Redesigning a minibinder against a minor capsid protein

The target is a minor capsid protein, or possibly one domain of it. Its binding site combines a greasy, partly helical N-terminal stretch with strands bearing aromatic and charged side chains.

Target sequence: MLFDDLLIHTCDLTLPGEKYVGEDKWGRPIYGKNEPETVKCRFMTKKVYVRNSSGTDRVIEMSLYLTPDTAVDPQMTVENIKDDKGNLLTTANLEVDSITPHYDDRTLHHYKVFLKGAE

Starting binder, 77 residues: SDEEIERYARNIFELVQEKHPDFTEKQFEELMAEVRAYHPPGEVNLFDVEIAFLRFLKKNGYPIENAVEFFAQARAQ

All structures and changes in binding described here are computed, and none has been confirmed by measurement. Each variant makes several substitutions in the binder, starting from the best design so far, and is compared with that design.

Problem: With Phe47→Thr, Arg55→Glu and Lys58→Leu, would the binder lose grip on the target?

Solution: Yes, its predicted grip loosens greatly. Originally, binder Phe47 nestles among target Phe3, Leu6, Leu7, Arg42, Met44 and Tyr65, while binder Arg55 forms a salt bridge with target Asp104. The variant cannot be placed reliably, perhaps because threonine underfills the pocket and glutamate repels the aspartate. The starting design stays.

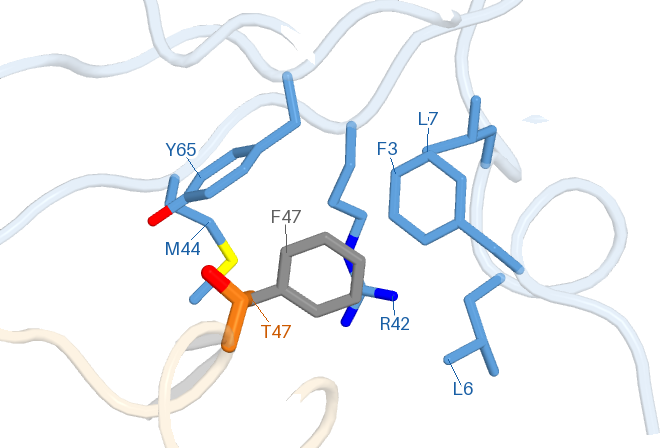
Phe47→Thr laid onto the earlier design's pose, with the old side chain gray, the new one orange and target residues, including Phe3, Met44 and Tyr65, blue. These views use one predicted model apiece and draw its polar contacts as dashes; the text goes by what most predictions agree on, which may be fewer bonds.

Problem: Do Phe47→Tyr, Glu50→Gln and Phe71→Asn raise, lower or preserve binding?

Solution: They lower predicted binding sharply, leaving no dependable bound structure. Tyrosine may push a hydroxyl into a largely greasy pocket, and polar asparagine seems a poor substitute for the ring resting on target Leu6.

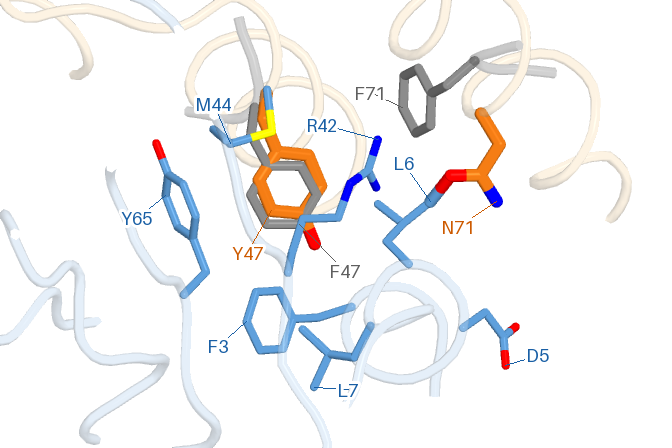
Phe47→Tyr and Phe71→Asn, with target residues including Phe3, Leu6 and Tyr65.

Problem: How does predicted affinity change with Tyr38→Gln, Val44→Glu and Asp48→Glu?

Solution: Predicted affinity falls. Binder Gln38 gives up tyrosine's contact with target His102 and its hydrogen bond to the backbone of target Tyr103. The backbone bond to target Lys46 shifts from binder position 44 to 43, which lets go of target Lys112 and Phe114. Binder Glu48 keeps the aspartate's contacts, so the rearranged loop is one plausible cause.

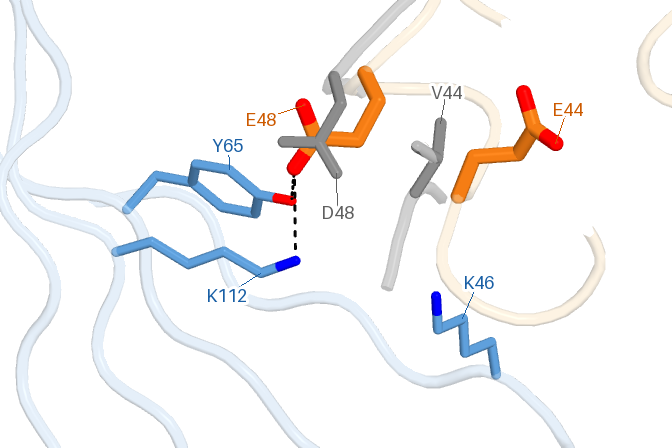
Asp48→Glu and Val44→Glu, with target Lys46, Tyr65 and Lys112.

Problem: Might Phe47→Tyr, Ile51→Tyr and Arg55→Tyr make this a weaker binder?

Solution: Yes, it is predicted to be far weaker, and how it would sit is unclear. Binder Ile51 originally fits against target Phe3, Tyr65 and His110. Lining this helix face with tyrosines may crowd it, and removes the charge that pairs with target Asp104.

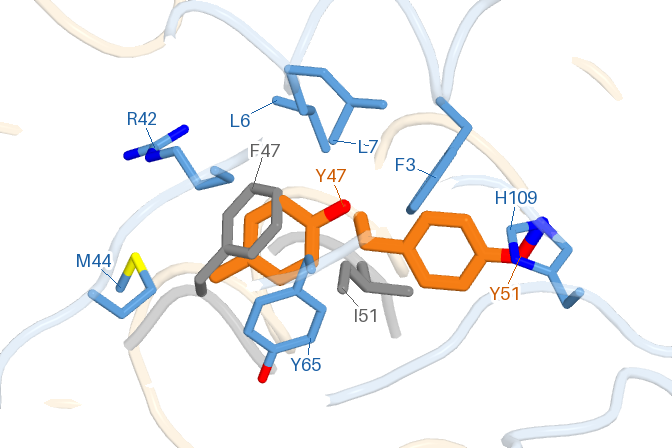
Phe47→Tyr and Ile51→Tyr, with target residues including Phe3, Tyr65 and His109.

Problem: Would Arg55→Asp, Lys58→Arg and Phe71→Met loosen the binder's grip?

Solution: Yes, its modelled grip loosens. Binder Asp55 hydrogen-bonds to target His109 but puts a negative charge beside target Asp104. Binder Arg58 takes over the salt bridge, apparently without making up the deficit, and binder Met71 loses the contact with target Leu6.

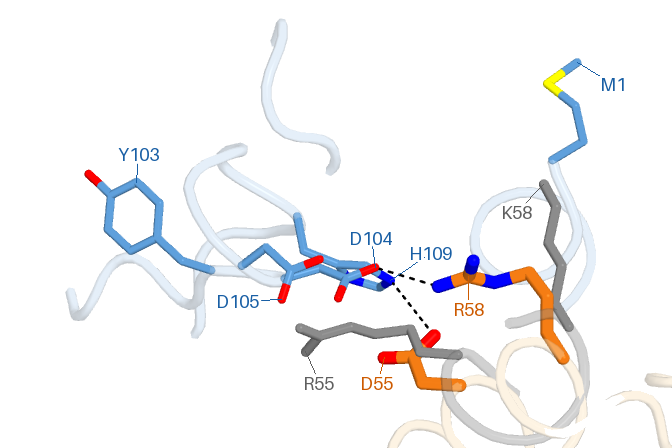
Arg55→Asp and Lys58→Arg, with target residues including Tyr103, Asp104 and His109.

Problem: Is binding raised, lowered or preserved by Gly42→Ala, Ile64→Val and Phe71→Tyr?

Solution: Predicted binding is lowered. Binder Ala42 keeps the backbone bond to target Lys46, and binder Tyr71 still leans on target Leu6. The visible loss is at binder position 64, where the shorter valine no longer holds against target Met1, though the other substitutions may contribute.

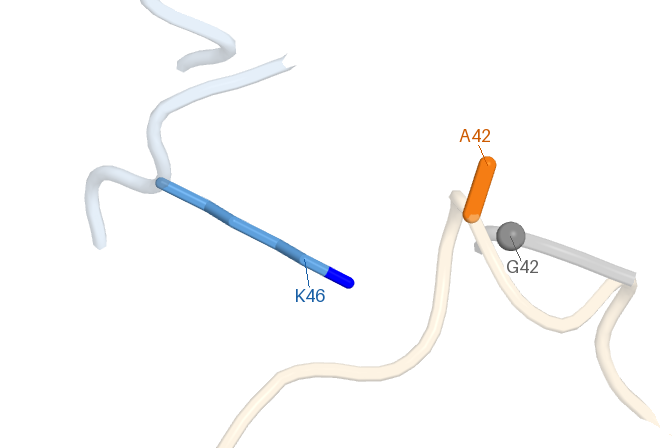
Gly42→Ala, with target Lys46.

Problem: What happens to predicted affinity with Gly42→Glu, Val44→Ile and Asn45→Ser?

Solution: Predicted affinity holds roughly steady. Binder positions 42 and 44 still bond to target Lys46 through their backbones, which probably allows some freedom of side chain. Serine, small and polar like asparagine, preserves the hydrogen bond to target Tyr65. The substitutions are not kept.

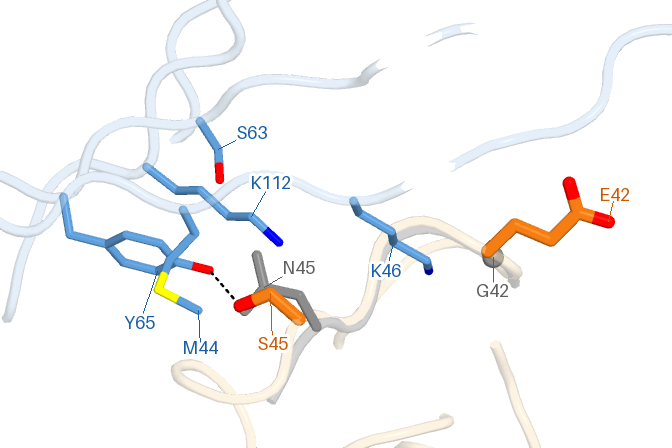
Asn45→Ser and Gly42→Glu, with target residues including Lys46, Ser63 and Tyr65.

Problem: If a variant carried Phe47→Tyr, Glu50→Ala and Phe71→Ile, would it lose grip?

Solution: Yes, its computed grip loosens drastically, and no trustworthy placement emerges. The original rings both touch target Leu6, whereas binder Glu50 only grazes target Arg42. Tyrosine at binder position 47 again accompanies a collapse, which casts suspicion on its hydroxyl, although it is never tested alone.

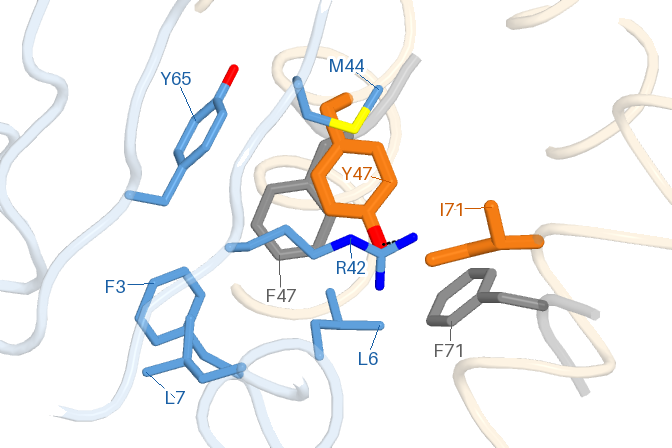
Phe47→Tyr and Phe71→Ile, with target residues including Leu6, Leu7 and Arg42.

Problem: Do Phe47→Val, Arg55→Met and Ile64→Val strengthen, weaken or preserve binding?

Solution: They weaken predicted binding. Binder Val47 stays in the pocket but no longer reaches target Phe3 or Leu7. Binder Met55 lies against target Asp104 and His109 without arginine's salt bridge or hydrogen bond, and binder Val64 slips off target Met1. Any of these losses could matter.

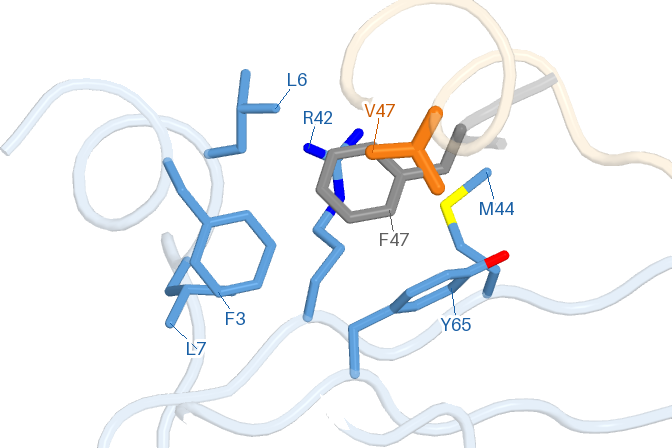
Phe47→Val, with target residues including Phe3, Leu7 and Met44.

Problem: Describe the change in predicted affinity from Val44→Ala, Phe47→Pro and Ile64→Leu.

Solution: Predicted affinity drops. Binder Ala44 and Leu64 preserve the earlier contacts, but binder Pro47 loses target Phe3, Leu6 and Leu7. Hydrogen bonds from binder Asn45 and Arg55 also disappear. A new salt bridge between binder Glu50 and target Arg42 seems too little to compensate.

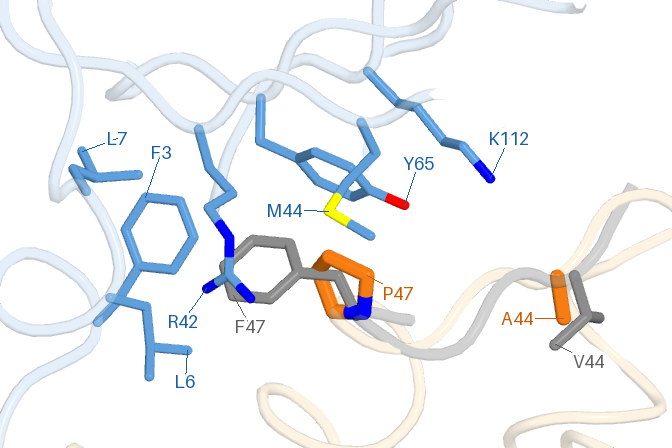
Phe47→Pro and Val44→Ala, with target residues including Phe3, Arg42 and Tyr65.

Problem: Could Glu43→Gln, Asn45→Trp and Leu57→Met make the binder weaker?

Solution: It is predicted to be about equivalent. Binder Trp45 trades a hydrogen bond to target Tyr65 for broad contact across the target's strands, including Met44, Lys46, Glu61 and Phe114. Binder Gln43 keeps its backbone bond but leaves target Phe114. Gains and losses may cancel, and the starting design remains the best design so far.

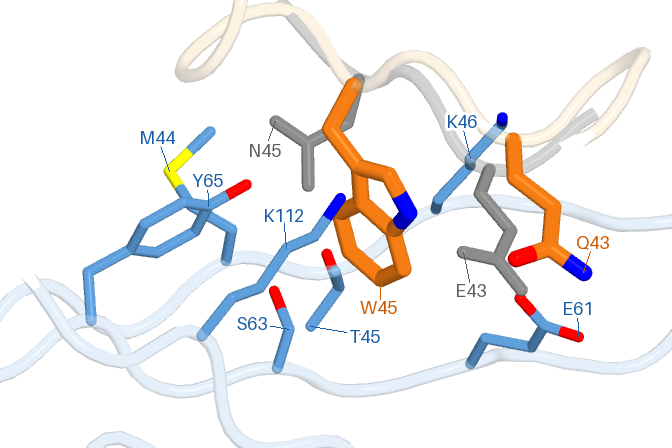
Asn45→Trp and Glu43→Gln, with target residues including Met44, Lys46, Glu61 and Lys112.

Problem: Would Tyr8→His, Val44→Ile and Val68→Gln cost the binder grip?

Solution: No, its predicted grip tightens. Where binder Val68 rests on target Asp5, the longer, polar glutamine reaches target Ile8 and hydrogen-bonds to target Arg42. Binder Leu54 also gains target Leu6. Binder His8 makes no lasting contact and Ile44 keeps its backbone bond, so glutamine is the likeliest contributor, though its effect is not isolated. All three substitutions carry forward.

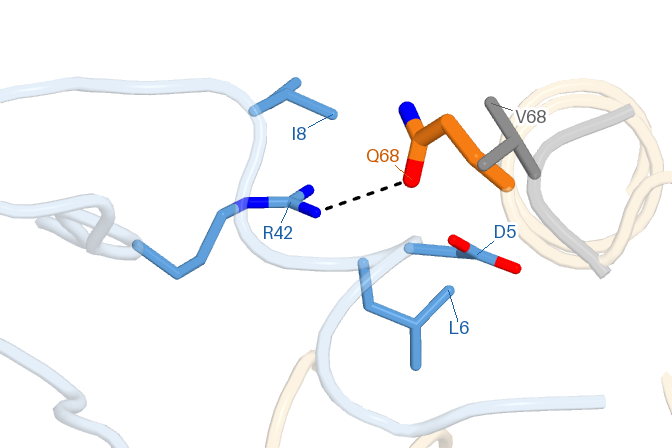
Val68→Gln, with target Asp5, Leu6, Ile8 and Arg42.

Problem: Do Gly42→Glu, Leu54→Ala and Asn60→His raise, lower or preserve binding?

Solution: They lower predicted binding and are dropped. Binder Leu54 spans target Met1, Phe3 and Leu6, while alanine reaches only the methionine. Since binder Glu42 keeps its backbone bond and His60 has no settled partner, lost hydrophobic packing is the probable explanation.

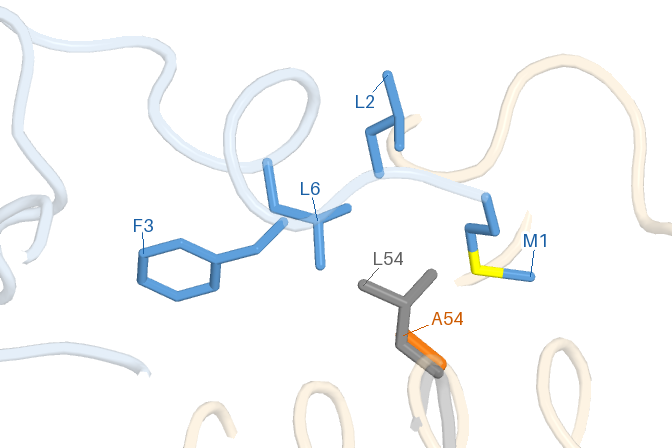
Leu54→Ala, with target Met1, Leu2, Phe3 and Leu6.

Problem: How does predicted affinity respond to Glu14→Arg, Tyr38→Gln and Gly42→Glu?

Solution: Predicted affinity rises, making this the best design so far. Binder Asn45 gains a hydrogen bond to target Ser63, and binder Glu42 retains the backbone bond to target Lys46. Yet binder Arg14 makes no consistent contact, and binder Gln38 merely brushes target His102, losing the bond to target Tyr103. The contacts do not clearly explain the gain.

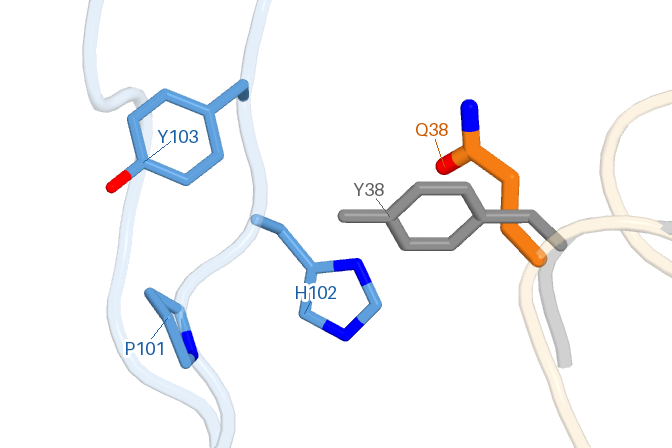
Tyr38→Gln, with target Pro101, His102 and Tyr103.

Problem: Might Gln38→Glu, Asp48→Glu and Ile51→Leu give a weaker binder?

Solution: Yes, it is expected to be weaker and is set aside. Binder Glu48 keeps its partners, but binder Leu51 loses target His110. Binder Leu54 also leaves target Phe3, and binder Arg55 loses its bond to target Tyr103. Leucine's different branching or glutamate's extra length may shift the helix.

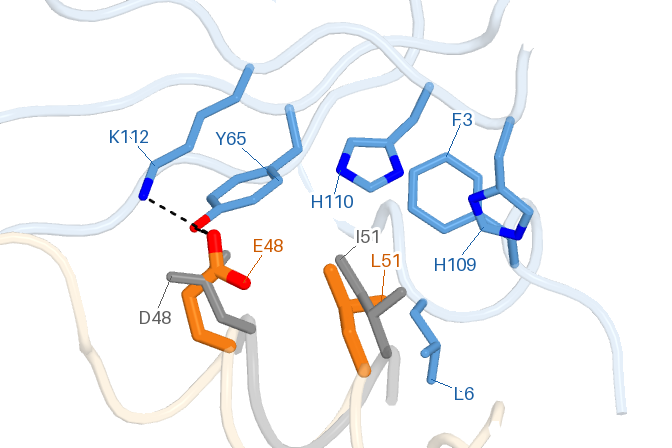
Ile51→Leu and Asp48→Glu, with target residues including Phe3, Tyr65, His110 and Lys112.

Problem: With His39→Gln, Glu43→Tyr and Arg55→Thr, would the grip loosen?

Solution: No, the modelled grip stays about the same. Binder Thr55 gives up arginine's salt bridge and hydrogen bond, while binder Tyr43 preserves the earlier contacts. A hydrogen bond from binder Gln39 to target Lys112 and a salt bridge from binder Lys59 to target Asp105 may compensate. The variant is not adopted.

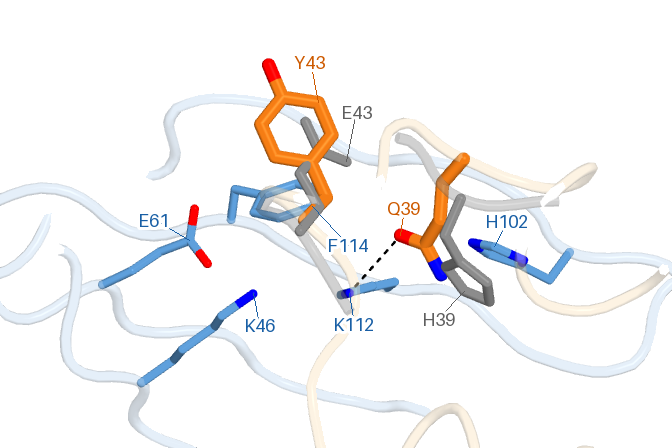
Glu43→Tyr and His39→Gln, with target residues including His102, Lys112 and Phe114.

Problem: Is binding raised, lowered or preserved by Ile44→Tyr, Tyr62→Phe and Ile64→Tyr?

Solution: Predicted binding is greatly lowered. Binder Tyr44 keeps its backbone bond, but binder Tyr64 loses target Met1. Binder Glu43, Asn45 and Gln68 also lose target Phe114, Ser63 and Ile8, respectively. These scattered losses suggest that the bulky new rings disturb both loops.

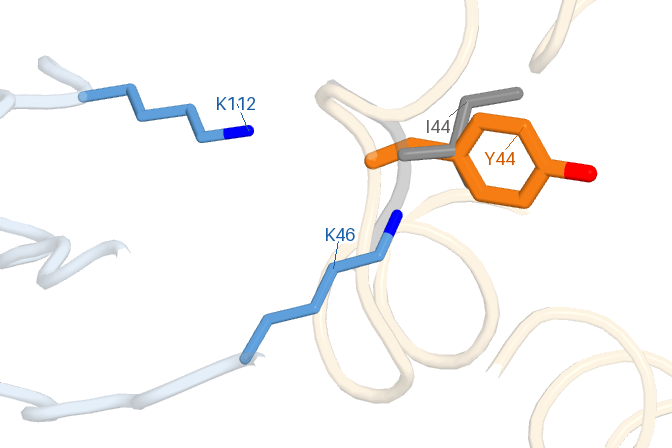
Ile44→Tyr, with target Lys46 and Lys112.

The best design overall carries Tyr8→His, Glu14→Arg, Tyr38→Gln, Gly42→Glu, Val44→Ile and Val68→Gln. It is predicted to bind better than the starting design, with a confidently modelled interface.

Final sequence: SDEEIERHARNIFRLVQEKHPDFTEKQFEELMAEVRAQHPPEEINLFDVEIAFLRFLKKNGYPIENAQEFFAQARAQ

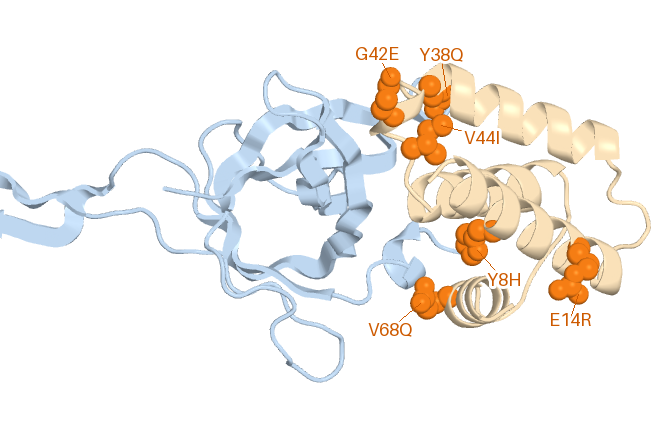
The final complex, with the target pale blue, the binder pale orange and side chains that differ from the start as orange spheres.

Because substitutions always come in groups, preferences at single positions are inferences. The predictions favor a hydrophobic binder face over the target's N-terminal stretch and Tyr65. On the binder, that means phenylalanine at 47, isoleucine at 51 and leucine at 54, supported by isoleucine at 64 and phenylalanine at 71.

Around that face, they favor well-matched polar groups: binder Asp48 against target Tyr65 and Lys112, binder Gln68 reaching target Arg42, and binder Arg55 pairing with target Asp104, though that pair appears replaceable when other polar contacts form. The binder loop at 42 to 45 holds target Lys46 and Lys112 largely through its backbone and accepts varied side chains, with Glu42, Glu43, Ile44 and Asn45 in the best design.

The predictions argue against smaller or hydroxyl-bearing residues at binder position 47, a negative charge at 55, shortened side chains at 54 or 64, and tyrosines at 44 and 64 together.